Biochemist: How does an antibody grip a surface where charged side chains crowd around small hydrophobic patches and exposed backbone? The site belongs to a protein kinase domain-containing protein from Cyclophyllidea.

The target is: MAAKVVPYYSSDEKEAVMNEVEIMCRLRHPRLIQLYDVFVQPDRITLIMELITGGELFERVIDDNFELDEATCEKFMRQILQGVEYIHSQHIVHLDLKPENILCLSRTGFKIKIIDFGLAREVTGGDLRVMFGTPEFVAPEVISFEPVTYATDMWSIGVVCYVL

The starting Fv is: VH: EVQLQQSGAELVRPGASVKLSCTTSGFSGILLFFHWVKQRPEQGLEWIGRLYRNNGETKYDPKFQGKATITVDTSSNTAYLHLSSLTSEDTAVYYCDGNPEESPRYYWGPGTSVTVSS VL: DIVMTQSPSSLTVTTGEKVTMTCKSSQSLLDDDYGGNPLTWYQQKPGQSPKLLIYWASNRQSGVPDRFTGSGSGTDFTLSISGVQAEDLAVYYCQNRFSPVYTFGAGTKLELK

Structural biologist: It has to replace the water it displaces with suitable polar partners. All structures and outcomes here are computed, not measured. Numbering is sequential along each chain; antibody residues carry VH or VL, and all others are the target's.

Biochemist: The first trial is VL Tyr34Leu + VL Arg97Gly. The tyrosine rests against target Lys14; the arginine contacts Tyr9 and Ser10 and pairs with Glu13. Would this variant outcompete the starting design?

Structural biologist: Yes, it is predicted to, and it becomes the incumbent. VL Leu34 still meets Lys14, VL Gly97 forms a backbone hydrogen bond with Ser11, and CDR-H2 gains bonds to Glu20, Leu119 and Arg121. Removing bulk may let the antibody settle better despite the lost salt bridge.

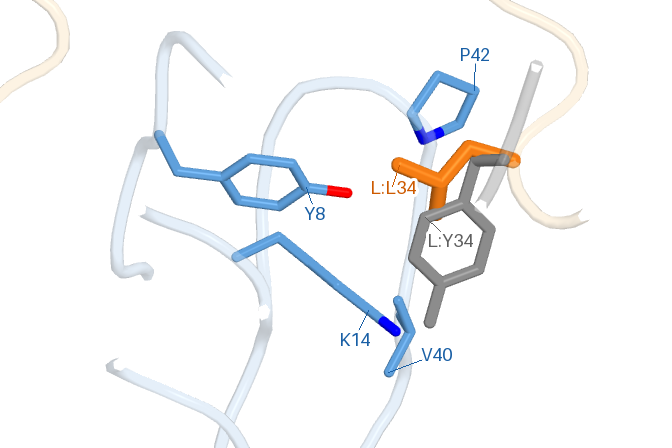
VL Tyr34Leu is shown with the old side chain gray, the new one orange, and target Tyr8, Lys14, Val40 and Pro42 blue. Each close-up shows one of several predicted models, with close polar atoms joined by dashes; the description keeps to bonds found in a majority of the models.

Biochemist: Take VH Asn54Ser + VH Asn55Thr + VH Gly56Arg. The first asparagine contacts Glu20, Gly118 and Leu119, the second bonds through its backbone to Arg121, and the glycine grazes Arg121 and Phe132. Is this bad news for binding?

Structural biologist: No, the prediction is good news, and all three are kept. VH Ser54 retains a hydrogen bond to Glu20, VH Thr55 keeps the Arg121 bond while covering Glu20 and Gly118, and VH Arg56 lies against Leu119 and Phe132. The broader packing probably helps.

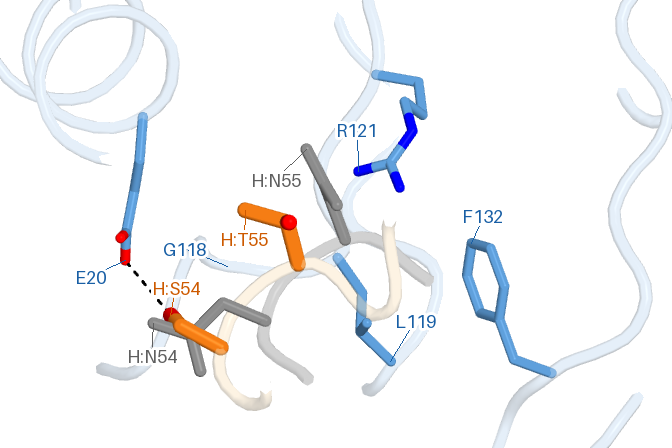
VH Asn55Thr and VH Asn54Ser appear with target Glu20, Gly118, Leu119 and Arg121.

Biochemist: What's the verdict on VH Glu102Gly + VH Pro104Leu + VL Pro100Thr? Only VH Pro104 has a steady contact, a backbone hydrogen bond to Tyr9.

Structural biologist: Indifferent: no real predicted change, so the incumbent stays. VH Gly102 bonds to the Val5 backbone, VH Leu104 adds packing against Pro7 and Arg44, and VL Thr100 brushes Asp12. Greater loop flexibility may offset those gains.

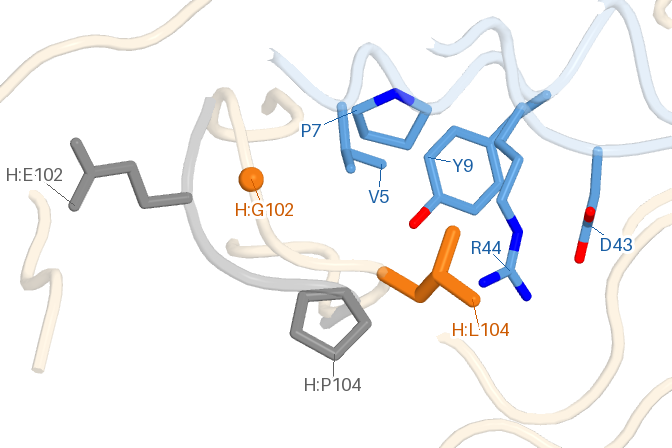
VH Pro104Leu and VH Glu102Gly appear with target Val5, Pro7, Tyr9 and Arg44.

Biochemist: Would VH Tyr52Val + VH Asn99Phe + VL Asp31Tyr outcompete the incumbent? VH Tyr52 covers Ala16 and Val17 and hydrogen-bonds to Glu20. The asparagine bonds to the Pro7 backbone and touches Tyr9; the aspartate bonds to Ser11.

Structural biologist: No, it is predicted to lose heavily. No reliable pose emerges, so lost hydrogen bonds and crowding by the new rings are only guesses.

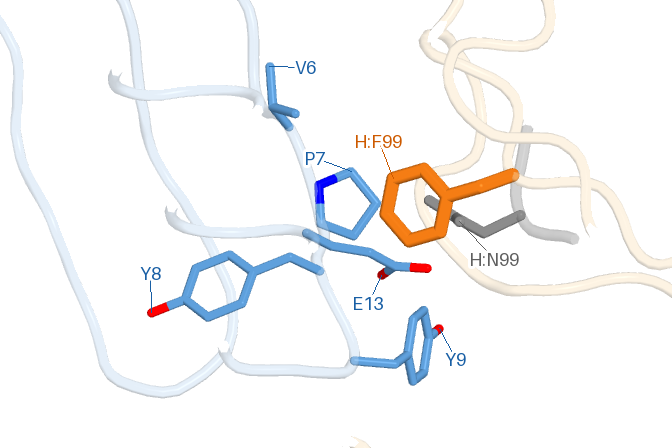
VH Asn99Phe, laid onto the earlier design's pose, appears with target Pro7, Tyr9 and Glu13.

Biochemist: Is VH Phe33Thr + VL Asp31Ile bad news? The phenylalanine lies on the target helix at Glu13, Ala16 and Val17, and the aspartate bonds to Ser11.

Structural biologist: Yes, predicted binding is far weaker, and the antibody cannot be placed confidently. Threonine offers less hydrophobic surface, and isoleucine's side chain cannot hydrogen-bond; either could be responsible.

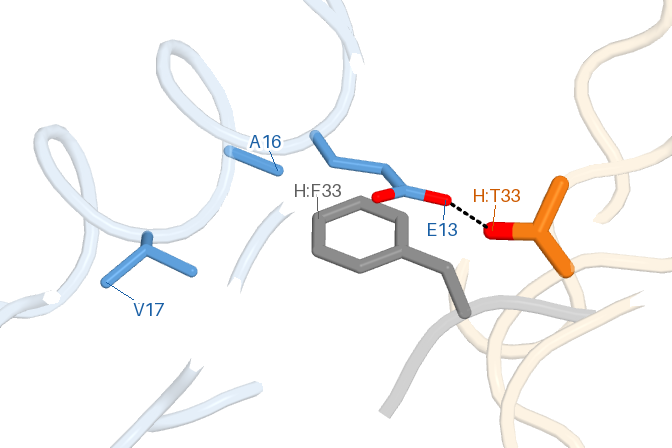
VH Phe33Thr appears with target Glu13, Ala16 and Val17.

Biochemist: What's the verdict on VH Asn99Pro + VL Tyr102His? The asparagine contacts Pro7 and Tyr9, while the tyrosine touches and hydrogen-bonds to Ser10 and Asp12.

Structural biologist: Indifferent in the model, so neither is kept. VH Pro99 still meets Tyr9 and VL His102 meets Asp12. The hydrogen bonds disappear, suggesting they contribute little net benefit.

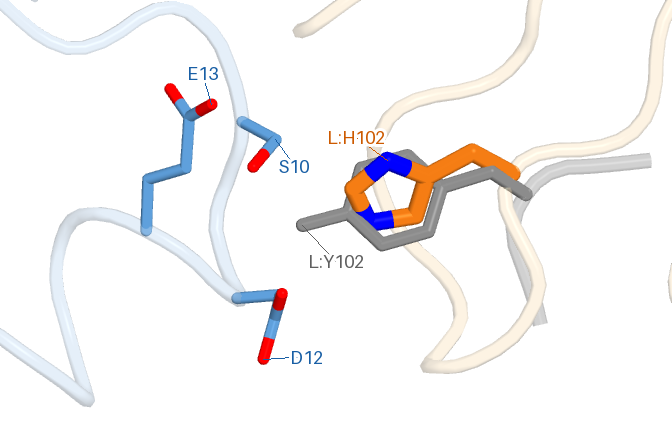
VL Tyr102His appears with target Ser10, Asp12 and Glu13.

Biochemist: Would VH Tyr52Glu + VH Glu101Pro + VH Pro104Tyr beat the incumbent? The old residues respectively contact Ala16, Val17 and Glu20, form a salt bridge with Lys4, and bond through the backbone to Tyr9.

Structural biologist: No, it is expected to lose by a wide margin. There is no trustworthy pose to inspect, but placing a carboxylate near Glu20 while removing one from Lys4 could be costly.

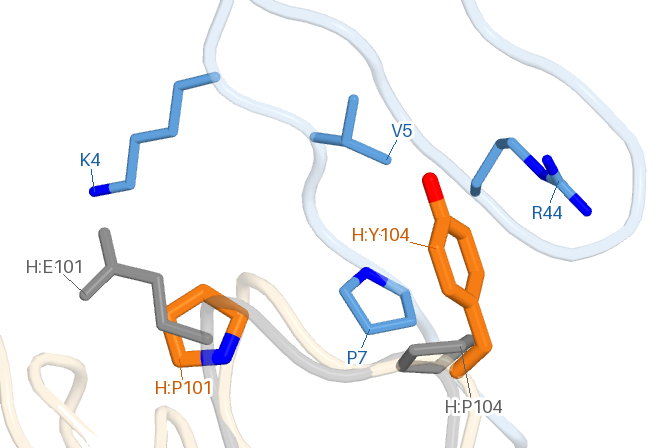
VH Pro104Tyr and VH Glu101Pro, laid onto the earlier design's pose, appear with target Lys4, Val5, Pro7 and Arg44.

Biochemist: Is VH Ser28Thr + VH Asn99Pro bad news? The serine has no lasting target contact; the asparagine meets Pro7 and Tyr9.

Structural biologist: No, neither good nor bad as modelled, and the incumbent stands. VH Thr28 stays unengaged. VH Pro99 again keeps Tyr9 without the Pro7 bond, and some packing on Lys4 and Asp43 is lost elsewhere. Proline seems tolerated here.

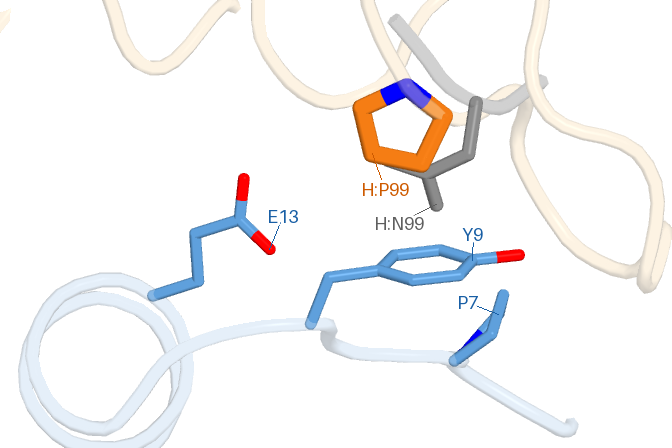
VH Asn99Pro appears with target Pro7, Tyr9 and Glu13.

Biochemist: What's the verdict on VH Leu32Val + VL Leu34Ser + VL Tyr102His? VH Leu32 touches Val6 and Pro7, VL Leu34 now touches Tyr8, Lys14 and Pro42, and the tyrosine bonds to Ser10 and Asp12.

Structural biologist: Favorable: stronger predicted binding, and a new incumbent. VH Val32 keeps Val6, VL Ser34 only grazes Lys14, and VL His102 hydrogen-bonds to Asp12. These sparser contacts don't explain the gain, though VH Glu102 adds packing on Val5 and a bond to its backbone, which may contribute.

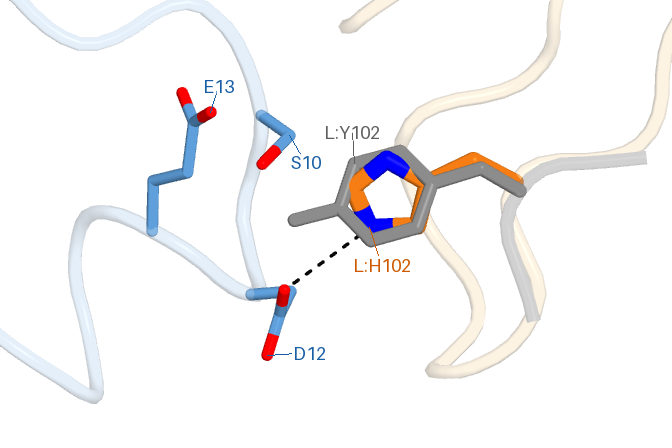
VL Tyr102His is drawn beside target Ser10, Asp12 and Glu13.

Biochemist: Would VH Tyr52Ala + VH Asn99Thr + VL Asp31Asn outcompete that design? The tyrosine engages Ala16, Val17 and Glu20, the asparagine Pro7 and Tyr9, and the aspartate Ser11.

Structural biologist: No, it is predicted to fall far behind. VL Asn31 keeps the Ser11 bond and VH Thr99 keeps only Tyr9, but VH Ala52 loses hold of the helix. VH Thr55's packing and the VH Lys59 salt bridge to Asp12 also go. I suspect the missing ring, although no trial isolates it.

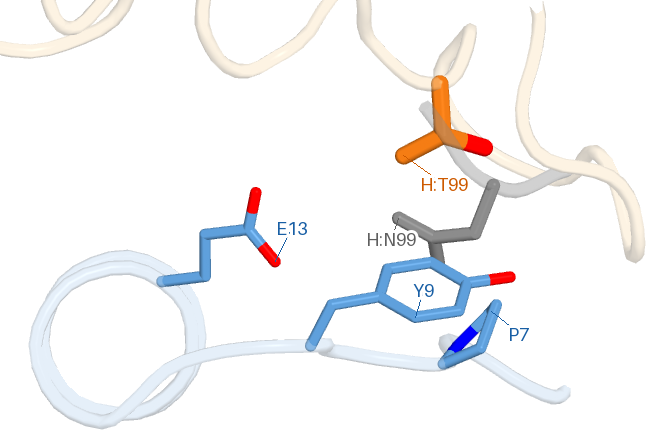
VH Asn99Thr appears with target Pro7, Tyr9 and Glu13.

Biochemist: Is VH Thr55Leu + VL His102Asp bad news? The threonine contacts Glu20, Gly118 and Arg121; the histidine bonds to Asp12.

Structural biologist: Yes, computed binding weakens. VH Leu55 keeps its packing but loses the Arg121 bond, and VH Arg56 leaves Phe132. VL Asp102 merely skims Ser10, perhaps repelled by Asp12.

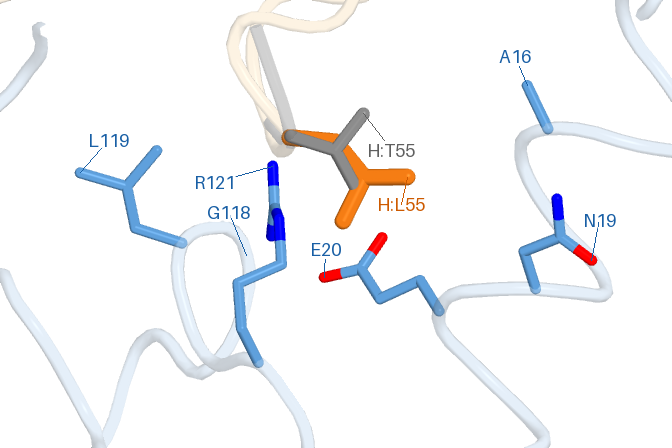
VH Thr55Leu appears with target Glu20, Gly118, Leu119 and Arg121.

Biochemist: What's the verdict on VH Glu101Gln + VH Glu102Met + VL Gly97Ser? The first glutamate pairs with Lys4, the second touches Lys4 and bonds to Val5, and the glycine bonds to Ser11.

Structural biologist: Unfavorable: weaker predicted binding. VH Gln101 touches Lys4 without the salt bridge. VH Met102 reaches Ala3 but loses the side-chain bond to Val5. VL Ser97 keeps Ser11 and picks up Ser10, which VL Pro38 loses. Extra packing apparently cannot replace those polar interactions.

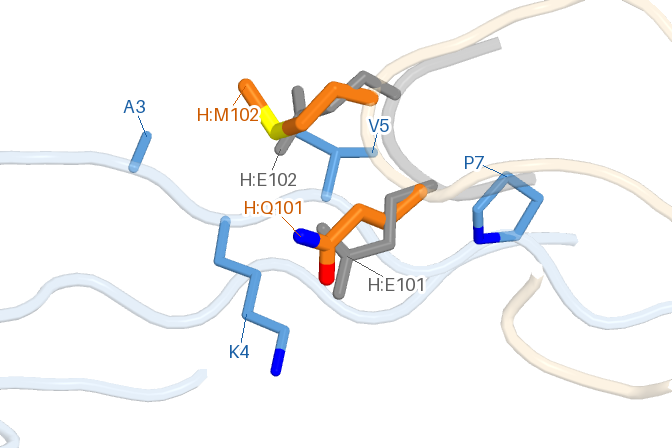
VH Glu102Met and VH Glu101Gln appear with target Ala3, Lys4, Val5 and Pro7.

Biochemist: Would VH Glu101Asp + VH Arg105Phe outcompete the incumbent? The glutamate pairs with Lys4, and the arginine just brushes Tyr9.

Structural biologist: No, it is expected to lose badly, with no dependable pose. Aspartate may be too short, or phenylalanine may disturb CDR-H3; this trial cannot separate them.

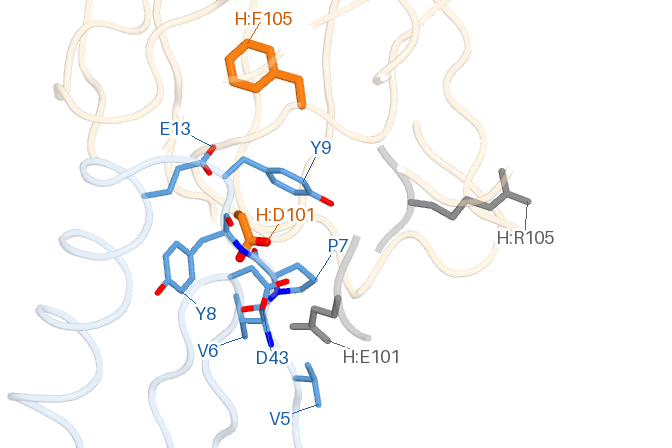
VH Glu101Asp and VH Arg105Phe, laid onto the earlier design's pose, appear with target Val5, Pro7, Tyr9 and Asp43.

Biochemist: Is VH Thr55Phe + VL Ser34Pro bad news? The threonine meets Glu20, Gly118 and Arg121, while the serine hardly reaches Lys14.

Structural biologist: Yes, modelled binding is weaker. Yet VH Phe55 spreads onto Ile23, Leu119 and Ala120, and VL Pro34 meets Val40, Gln41 and Pro42. VH Tyr52 loses its packing on Glu20, but the contacts don't clearly explain the decline.

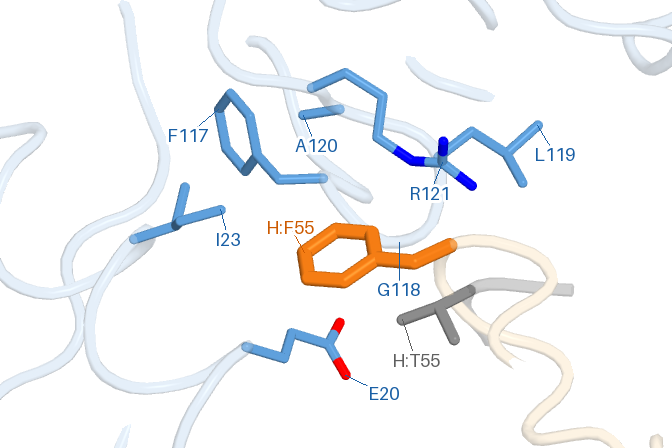
VH Thr55Phe appears with target Glu20, Ile23, Gly118, Leu119, Ala120 and Arg121.

Biochemist: What's the verdict on VH Ser54Thr + VL Trp56Tyr? The serine bonds to Glu20. The tryptophan bonds to the Tyr8 backbone and covers Tyr8, Tyr9, Ser10 and Asp43.

Structural biologist: Unfavorable: predicted binding drops. VH Thr54 keeps its bond. VL Tyr56 touches Tyr8, Tyr9 and Pro42 but gives up Ser10, Asp43 and the backbone bond, so losing the indole is the likelier cause.

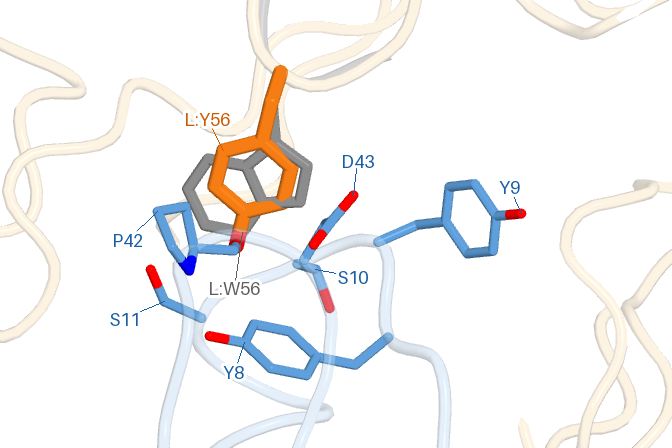
VL Trp56Tyr appears with target Tyr8, Tyr9, Ser10, Pro42 and Asp43.

Biochemist: Which design comes out best overall?

Structural biologist: The ninth trial's, carrying VH Leu32Val + VH Asn54Ser + VH Asn55Thr + VH Gly56Arg + VL Tyr34Ser + VL Arg97Gly + VL Tyr102His. It is predicted to bind far better than the start, with moderate confidence in its interface.

Its sequence is: VH: EVQLQQSGAELVRPGASVKLSCTTSGFSGILVFFHWVKQRPEQGLEWIGRLYRSTRETKYDPKFQGKATITVDTSSNTAYLHLSSLTSEDTAVYYCDGNPEESPRYYWGPGTSVTVSS VL: DIVMTQSPSSLTVTTGEKVTMTCKSSQSLLDDDSGGNPLTWYQQKPGQSPKLLIYWASNRQSGVPDRFTGSGSGTDFTLSISGVQAEDLAVYYCQNGFSPVHTFGAGTKLELK

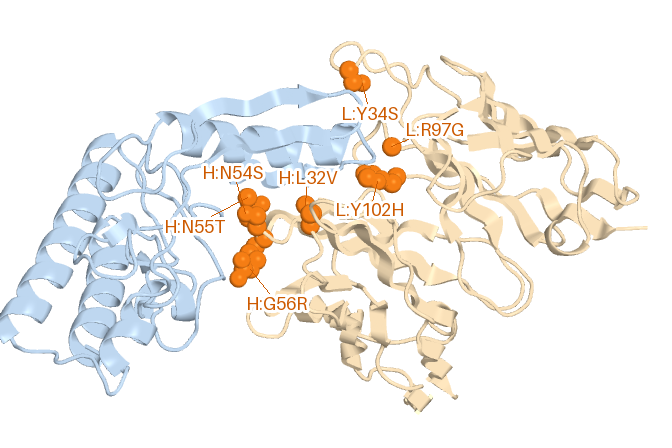
The final complex shows the target pale blue and the binder pale orange, with side chains that differ from the start as orange spheres.

Biochemist: So what does this target want from a binder?

Structural biologist: The mutations come in groups, so individual preferences are inferences. The predictions favor aromatics at VH 33 and VH 52 against the helix at Ala16 and Val17, and tryptophan at VL 56 beside Tyr8 and Tyr9. They favor glutamates at VH 101 and VH 102 for Lys4 and the Val5 backbone, with VH Arg50, VH Lys59 and histidine or tyrosine at VL 102 around Asp12.

They also favor compact VH Ser54 and VH Thr55 beside Glu20, a long VH Arg56 reaching Phe132, and VL Gly97 and VL Asp31 bonding to Ser11. They discourage stripping the aromatic rings, placing acids beside Asp12 or Glu20, and putting bulky hydrophobic residues at VH 55, even when that adds contacts.